The target was acyl-coenzyme A thioesterase THEM4 from Clostridia.

Target sequence: MGLEEKNVQLCFGCGQDNPIGLKLSFRREGDLFRGEFTAREEHQGYPGMVHGGIIATLLDEVMANNLFDRGIFVVTAEITVRYVHRVPIGEKLFLFSRQLDRRRRLYEMEAWIEDNLGRILAQSRGKMLEITKERGSEDADKGRSFKAVKEKADK

Starting minibinder sequence: QPPMSFYDALDYYLETGEIPPEFQGGPNGDLAREMIKAFAEALRQAKSDEERFRVRREIREFVENNPYFRRLYELSRQ

In silico complex, binder last:
Amino acid sequence: MGLEEKNVQLCFGCGQDNPIGLKLSFRREGDLFRGEFTAREEHQGYPGMVHGGIIATLLDEVMANNLFDRGIFVVTAEITVRYVHRVPIGEKLFLFSRQLDRRRRLYEMEAWIEDNLGRILAQSRGKMLEITKERGSEDADKGRSFKAVKEKADK
Amino acid sequence: QPPMSFYDALDYYLETGEIPPEFQGGPNGDLAREMIKAFAEALRQAKSDEERFRVRREIREFVENNPYFRRLYELSRQ
């Protein structure tokens, strides 16, 4: 099996090659890590409202990608989501995350979603567990995978 | 019926150019109208995503640091 970047490109959240993916991208600006997303009808739960599972995916991805951007490869061990305000379909959403704490390989993260006026629509805390690049690249198709570990390929 | 929040009033103004009737009177209404117009102008004047981000932070800080508008927002979510 190839250990290339294919699995990252099929991630439901940030995979650019996933035909049903959210195709999220992120950037770091100062102390904040951020992204944007505009939901379509296919992402709704009740008509006109973004499904709670999509909201959870947005929050999980902005937390995990904060760490990936820093070269820290993680899997989500726990995520808690507070749904603060309804999230409408068709409006641009702003995603943010920051690290709260670290205990050994466990990173505690927070994330939130804002509308175009800065209103908080959802909030989250996550516990992200650091994994080795080799293990994360080979075994975790669900997690963010990074370039294959060459050491295994040498044989 | 949940009350209209400052955010709702600002959305309404951005869409229509009008201050909602709920914010037309009293000292809180006077402050709301002043700040709605100021924030709308700041959003219109912003030329980059970074400037818009700063304005959004200012809007939220105003709401969260003003007990009347903070409470109004809390009630609007019920």

All structures and binding effects described here were predicted by computation, and none was measured at the bench.

## Candidate 1: positions 59 and 64

The first candidate changed the binder's I to L at position 59 and E to L at position 64, both in helix 3. I59 grazed target L117, and E64 had no lasting contact. This variant was expected to bind far more weakly than the reference, which was the starting design. It found no reliable pose, so contacts could not explain the loss or implicate either edit.

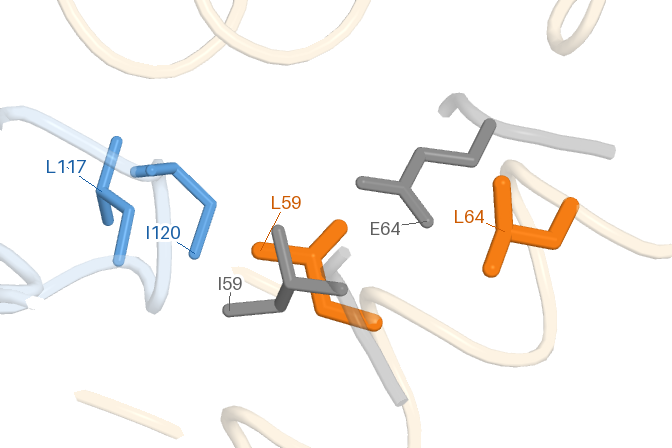
I to L at position 59 and E to L at position 64, with old side chains gray, new ones orange, and target L117 and I120 blue. These views use one predicted model apiece and draw its polar contacts as dashes; the text goes by what most predictions agree on, which may be fewer bonds.

## Candidate 2: position 50

Next came E to K at position 50 in helix 3, where the glutamate sat near the like charge of target E29. Adding this edit made predicted binding much weaker. No dependable pose emerged. Target R27 was also nearby, so lysine may have traded one repulsion for another.

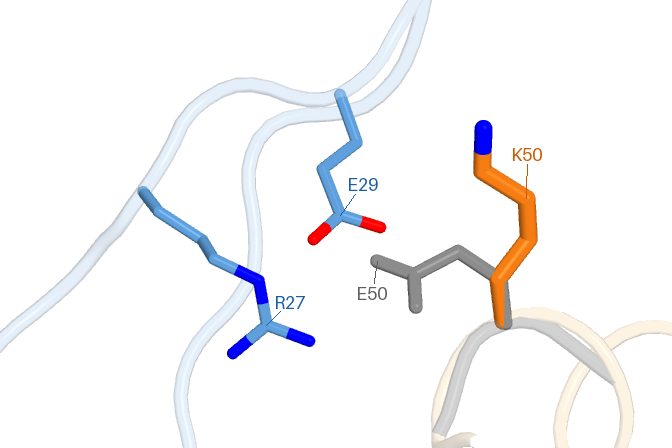
E to K at position 50, overlaid on the reference pose, with target R27 and E29.

## Candidate 3: position 10

In helix 1, L to A at position 10 shortened a side chain that rested against target L117. The variant was predicted to bind far more weakly than the reference. Its placement became uncertain, perhaps because alanine's methyl group could not cover the target's exposed leucine.

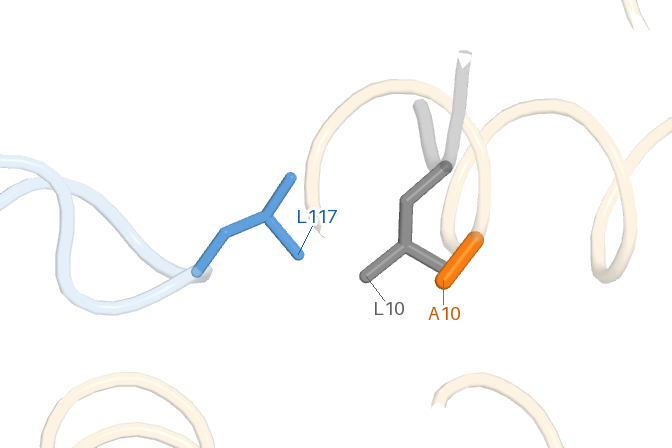
L to A at position 10, overlaid on the reference pose, with target L117.

## Candidate 4: position 10

L to I at position 10 put an isomer in place of the same leucine against target L117. Grafting it onto the reference loosened the modelled grip. Isoleucine still met L117, so the contacts alone gave no explanation. Its branch beside the backbone may have suited the helix or the local packing less well.

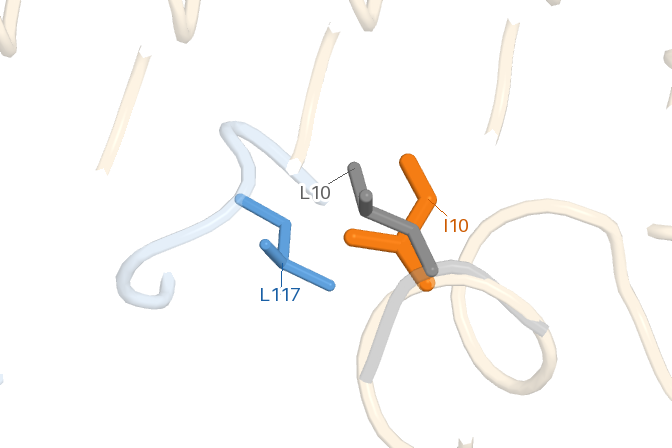
L to I at position 10, with target L117.

## Candidate 5: position 56

R to T at position 56, in helix 3, removed a long side chain lying across target F94, N116, L117 and G118. In short, better binding was predicted, and this became the reference.

T56 touched only L117, but other binder residues gained contacts. D49 formed a salt bridge with target R34, R52 hydrogen-bonded to the backbone of target N116, and F53 settled against target F94. A smaller residue may have let the helix seat more closely.

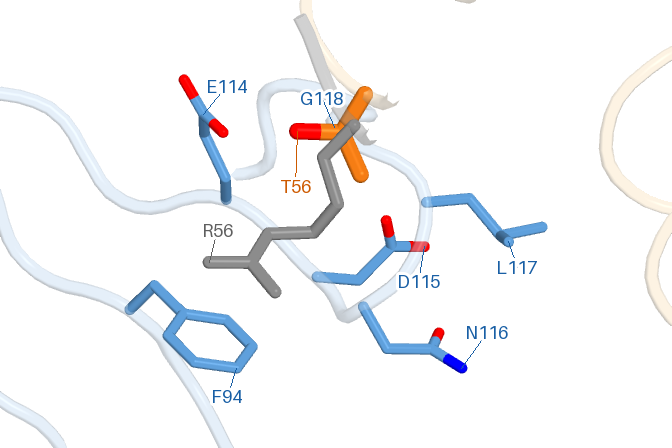
R to T at position 56, with target F94, N116, L117 and G118.

## Candidate 6: positions 73 and 77

This candidate paired Y to E at position 73 in helix 4 with R to Q at position 77 in the following loop. Y73 lay against target H85 and R119, while R77 contacted target V84 and H85 and hydrogen-bonded to the V84 backbone. The computed verdict was favorable, and both edits entered the reference.

E73 hydrogen-bonded to H85 and stayed against R119. Q77 kept the packing without the backbone bond. Gaining an acid and shedding a base plausibly suited the surroundings of R119, though neither edit was tested alone.

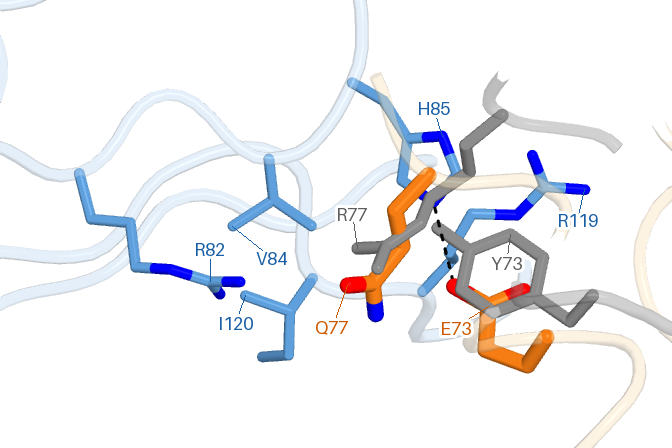
Y to E at position 73 and R to Q at position 77, with target V84, H85 and R119.

## Candidate 7: positions 43 and 73

L to V at position 43, in helix 2, came with the reversion E to Y at position 73. L43 only brushed target L117, whereas E73 engaged target H85 and R119. The variant was expected to bind much less tightly than the reference. The complex had no trustworthy arrangement. Losing the glutamate's hydrogen bond could have mattered, as could altered packing within the binder.

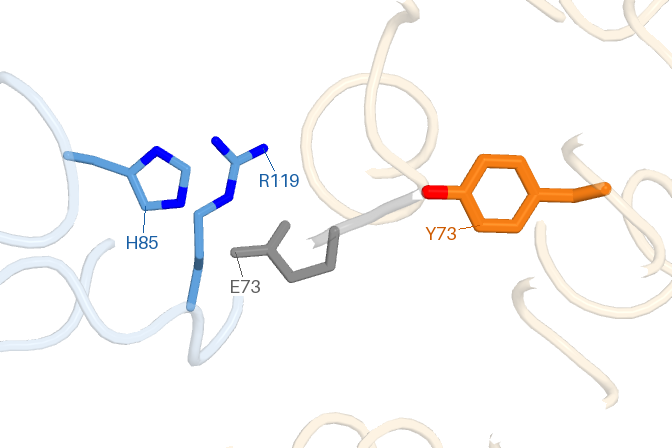
E to Y at position 73, overlaid on the reference pose, with target H85 and R119.

## Candidate 8: positions 49 and 73

Here the edits were D to P at position 49, in helix 3, and E to D at position 73. D49 sat near the like-charged target E36, and E73 bridged target H85 and R119. Adding the pair weakened computed binding greatly.

P49 scarcely reached target R27 and R34, and D73 only skimmed H85 and R119. Aspartate may have been too short for the hydrogen bond, although proline could also have disturbed the backbone.

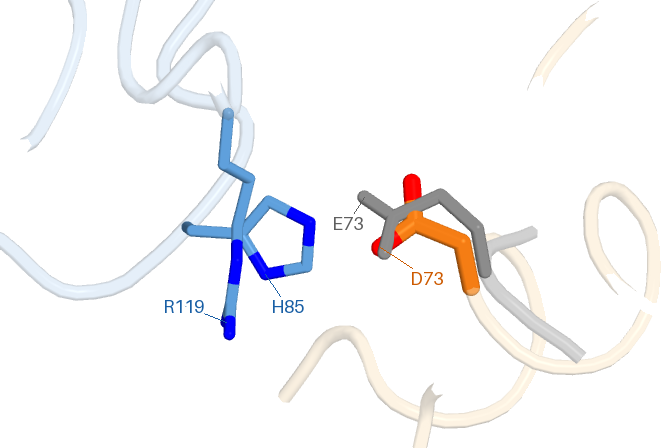
E to D at position 73, with target H85 and R119.

## Candidate 9: position 52

R to K at position 52, in helix 3, kept the charge of a residue that only lightly touched target N116 in this reference. The variant was predicted to show far weaker binding. It could not be placed reliably. Arginine's earlier bond to the N116 backbone suggested that its reach or guanidinium group mattered, but so faint a contact hardly explained the loss.

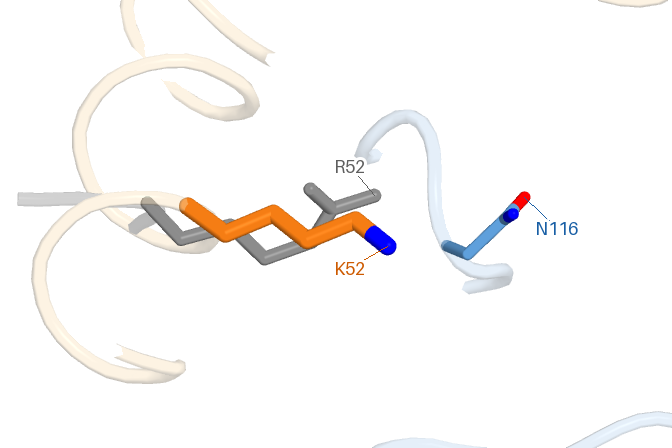
R to K at position 52, overlaid on the reference pose, with target N116.

## Candidate 10: positions 7 and 53

Y to D at position 7, in helix 1, accompanied F to W at position 53, in helix 3. Y7 covered target L117 and R119, and F53 nestled against target R34, F94 and F96. Grafting both onto the reference sharply loosened its predicted grip. No convincing pose remained. Aspartate probably forfeited the tyrosine's packing, and tryptophan may have been too bulky, but their effects could not be separated.

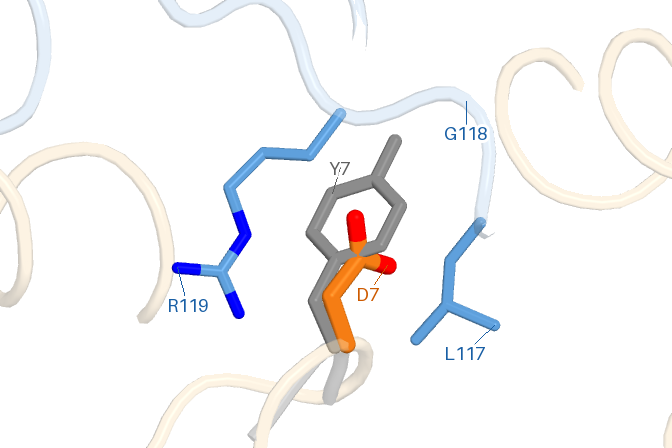
Y to D at position 7, overlaid on the reference pose, with target L117, G118 and R119.

## Candidate 11: position 49

D to V at position 49 removed the binder's negative charge near target E36. In brief, the prediction was worse binding than the reference's. V49 leaned on target R34, and binder T56 picked up target G118, so the contacts did not account for the decline. Valine may have been a poor fit for this charged neighborhood.

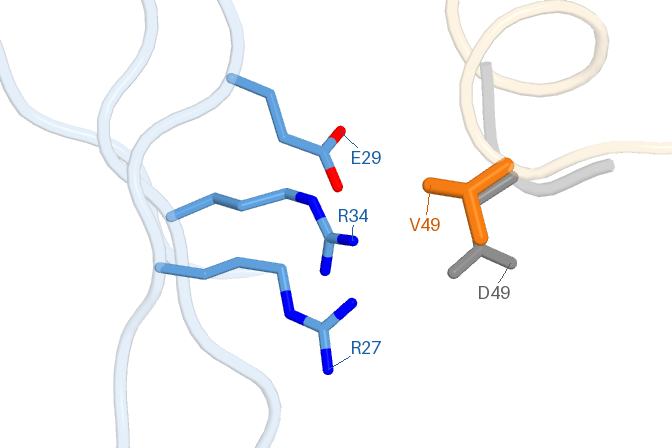
D to V at position 49, with target R27, E29 and R34.

## Candidate 12: position 77

Q to F at position 77 placed an aromatic ring where the binder's glutamine met target V84 and H85. Against the reference, the modelled verdict was unfavorable. F77 kept the same partners, leaving the cause unclear. The ring may have stayed too exposed on this loop.

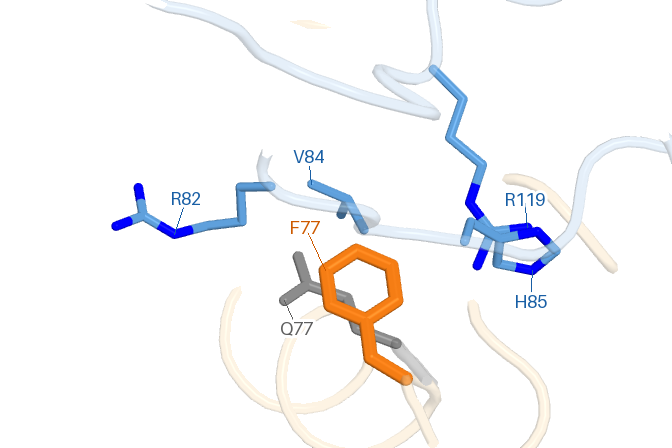
Q to F at position 77, with target R82, V84, H85 and R119.

## Candidate 13: positions 10 and 53

L to K at position 10 was combined with F to Q at position 53. L10 contacted target L117, and F53 lay on target R34, F94 and F96. This variant was expected to bind much less tightly than the reference. Its pose was unresolved. Both edits put polar groups against largely hydrophobic surfaces, and either could have been responsible.

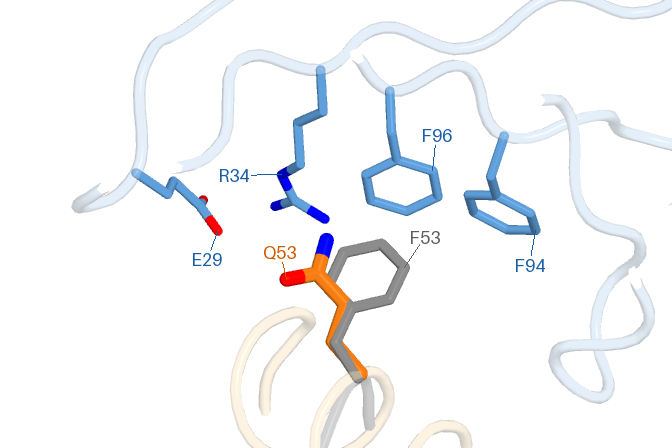
F to Q at position 53, overlaid on the reference pose, with target E29, R34, F94 and F96.

## Candidate 14: position 49

D to N at position 49 neutralized the residue near target E36 while keeping its shape. Adding it made essentially no difference to predicted binding, so the reference stood. N49 grazed target R27, R34 and E36. Farther away, binder Q77 gained a hydrogen bond to target R82, and binder Q78 one to the backbone of target H85. Relief from E36 may have been offset by lost attraction to the arginines.

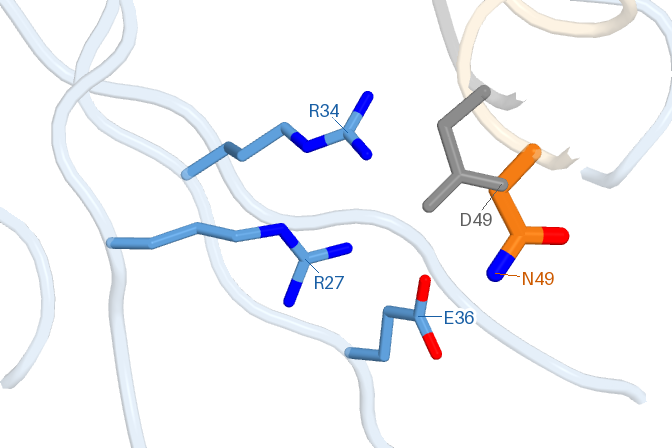
D to N at position 49, with target R27, R34 and E36.

## Candidate 15: position 11

D to R at position 11 reversed a charge in helix 1. The aspartate had initially paired with target R119 but by now only brushed target L117. The variant was predicted to bind more strongly than the reference, and it took over that role.

R11 formed a salt bridge with target D115, hydrogen-bonded to target N116 and lay along L117. Binder S76 and Q77 also gained hydrogen bonds to target R119 and R82, respectively. Arginine seemed to suit this target loop, offering an aliphatic stem to the leucine and a charged tip to its polar neighbors.

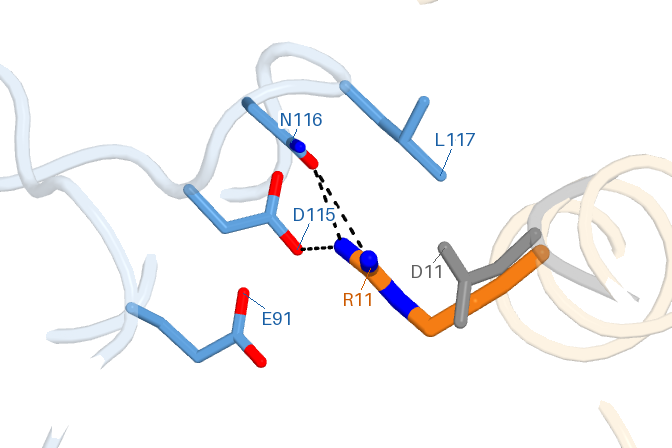
D to R at position 11, with target E91, D115, N116 and L117.

## Candidate 16: positions 11 and 77

R to E at position 11 came with Q to P at position 77. R11 engaged target D115, N116 and L117, while Q77 held target R82, V84 and H85. Grafting the pair onto the reference greatly loosened its computed grip.

E11 barely reached L117, and P77 only skimmed V84 and H85. Binder R57 also lost its salt bridge to target E114, and binder S76 its bond to target R119. Repulsion from D115 and the loss of glutamine's amide were both plausible causes.

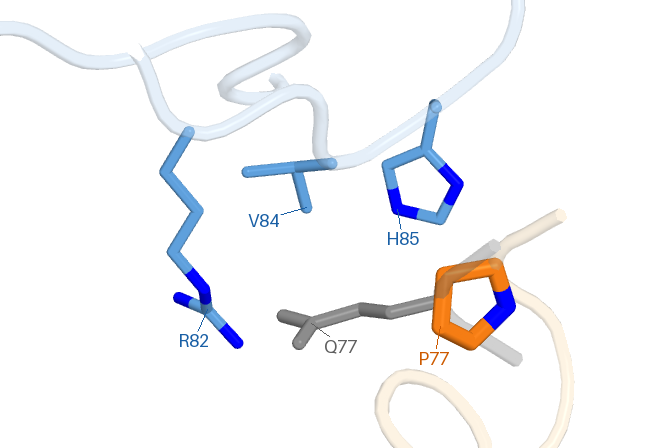
Q to P at position 77, with target R82, V84 and H85.

## What the predictions favored

The best design was candidate 15, predicted to bind far better than the start. It carried D to R at position 11, R to T at position 56, Y to E at position 73 and R to Q at position 77.

Final sequence: QPPMSFYDALRYYLETGEIPPEFQGGPNGDLAREMIKAFAEALRQAKSDEERFRVTREIREFVENNPYFRRLEELSQQ

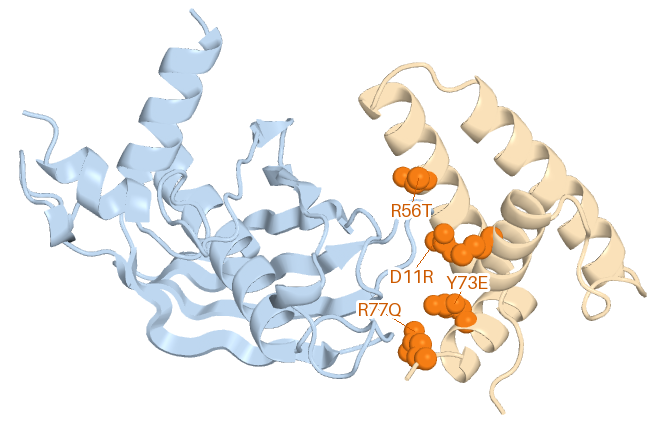
The final complex, with the target pale blue, the binder pale orange and side chains differing from the start as orange spheres.

The modelled interface centered on the target segment from E114 to I120. The predictions favored surrounding target L117 with the binder's aromatic Y7, aliphatic L10, long and basic R11, and compact T56. Charged binder residues framed that patch: R57 and R60 paired with target E114, D8 and E73 paired with target R119, and R52 bonded to the backbone of target N116.

On one flank, the predictions favored keeping binder F53 against target R34 and F94, and binder E50, which ultimately formed salt bridges with target R27 and R34. Position 49 accepted aspartate or asparagine. On the other flank, they favored a glutamate at position 73, long enough to reach target H85, and a polar glutamine at position 77.

The predictions argued against shrinking or reshaping binder L10, and against lysine at position 50 or 52, valine at 49 or phenylalanine at 77. Prolines at 49 and 77, and polar replacements at 7, 10 and 53, also looked best avoided, though these were tested only in paired edits.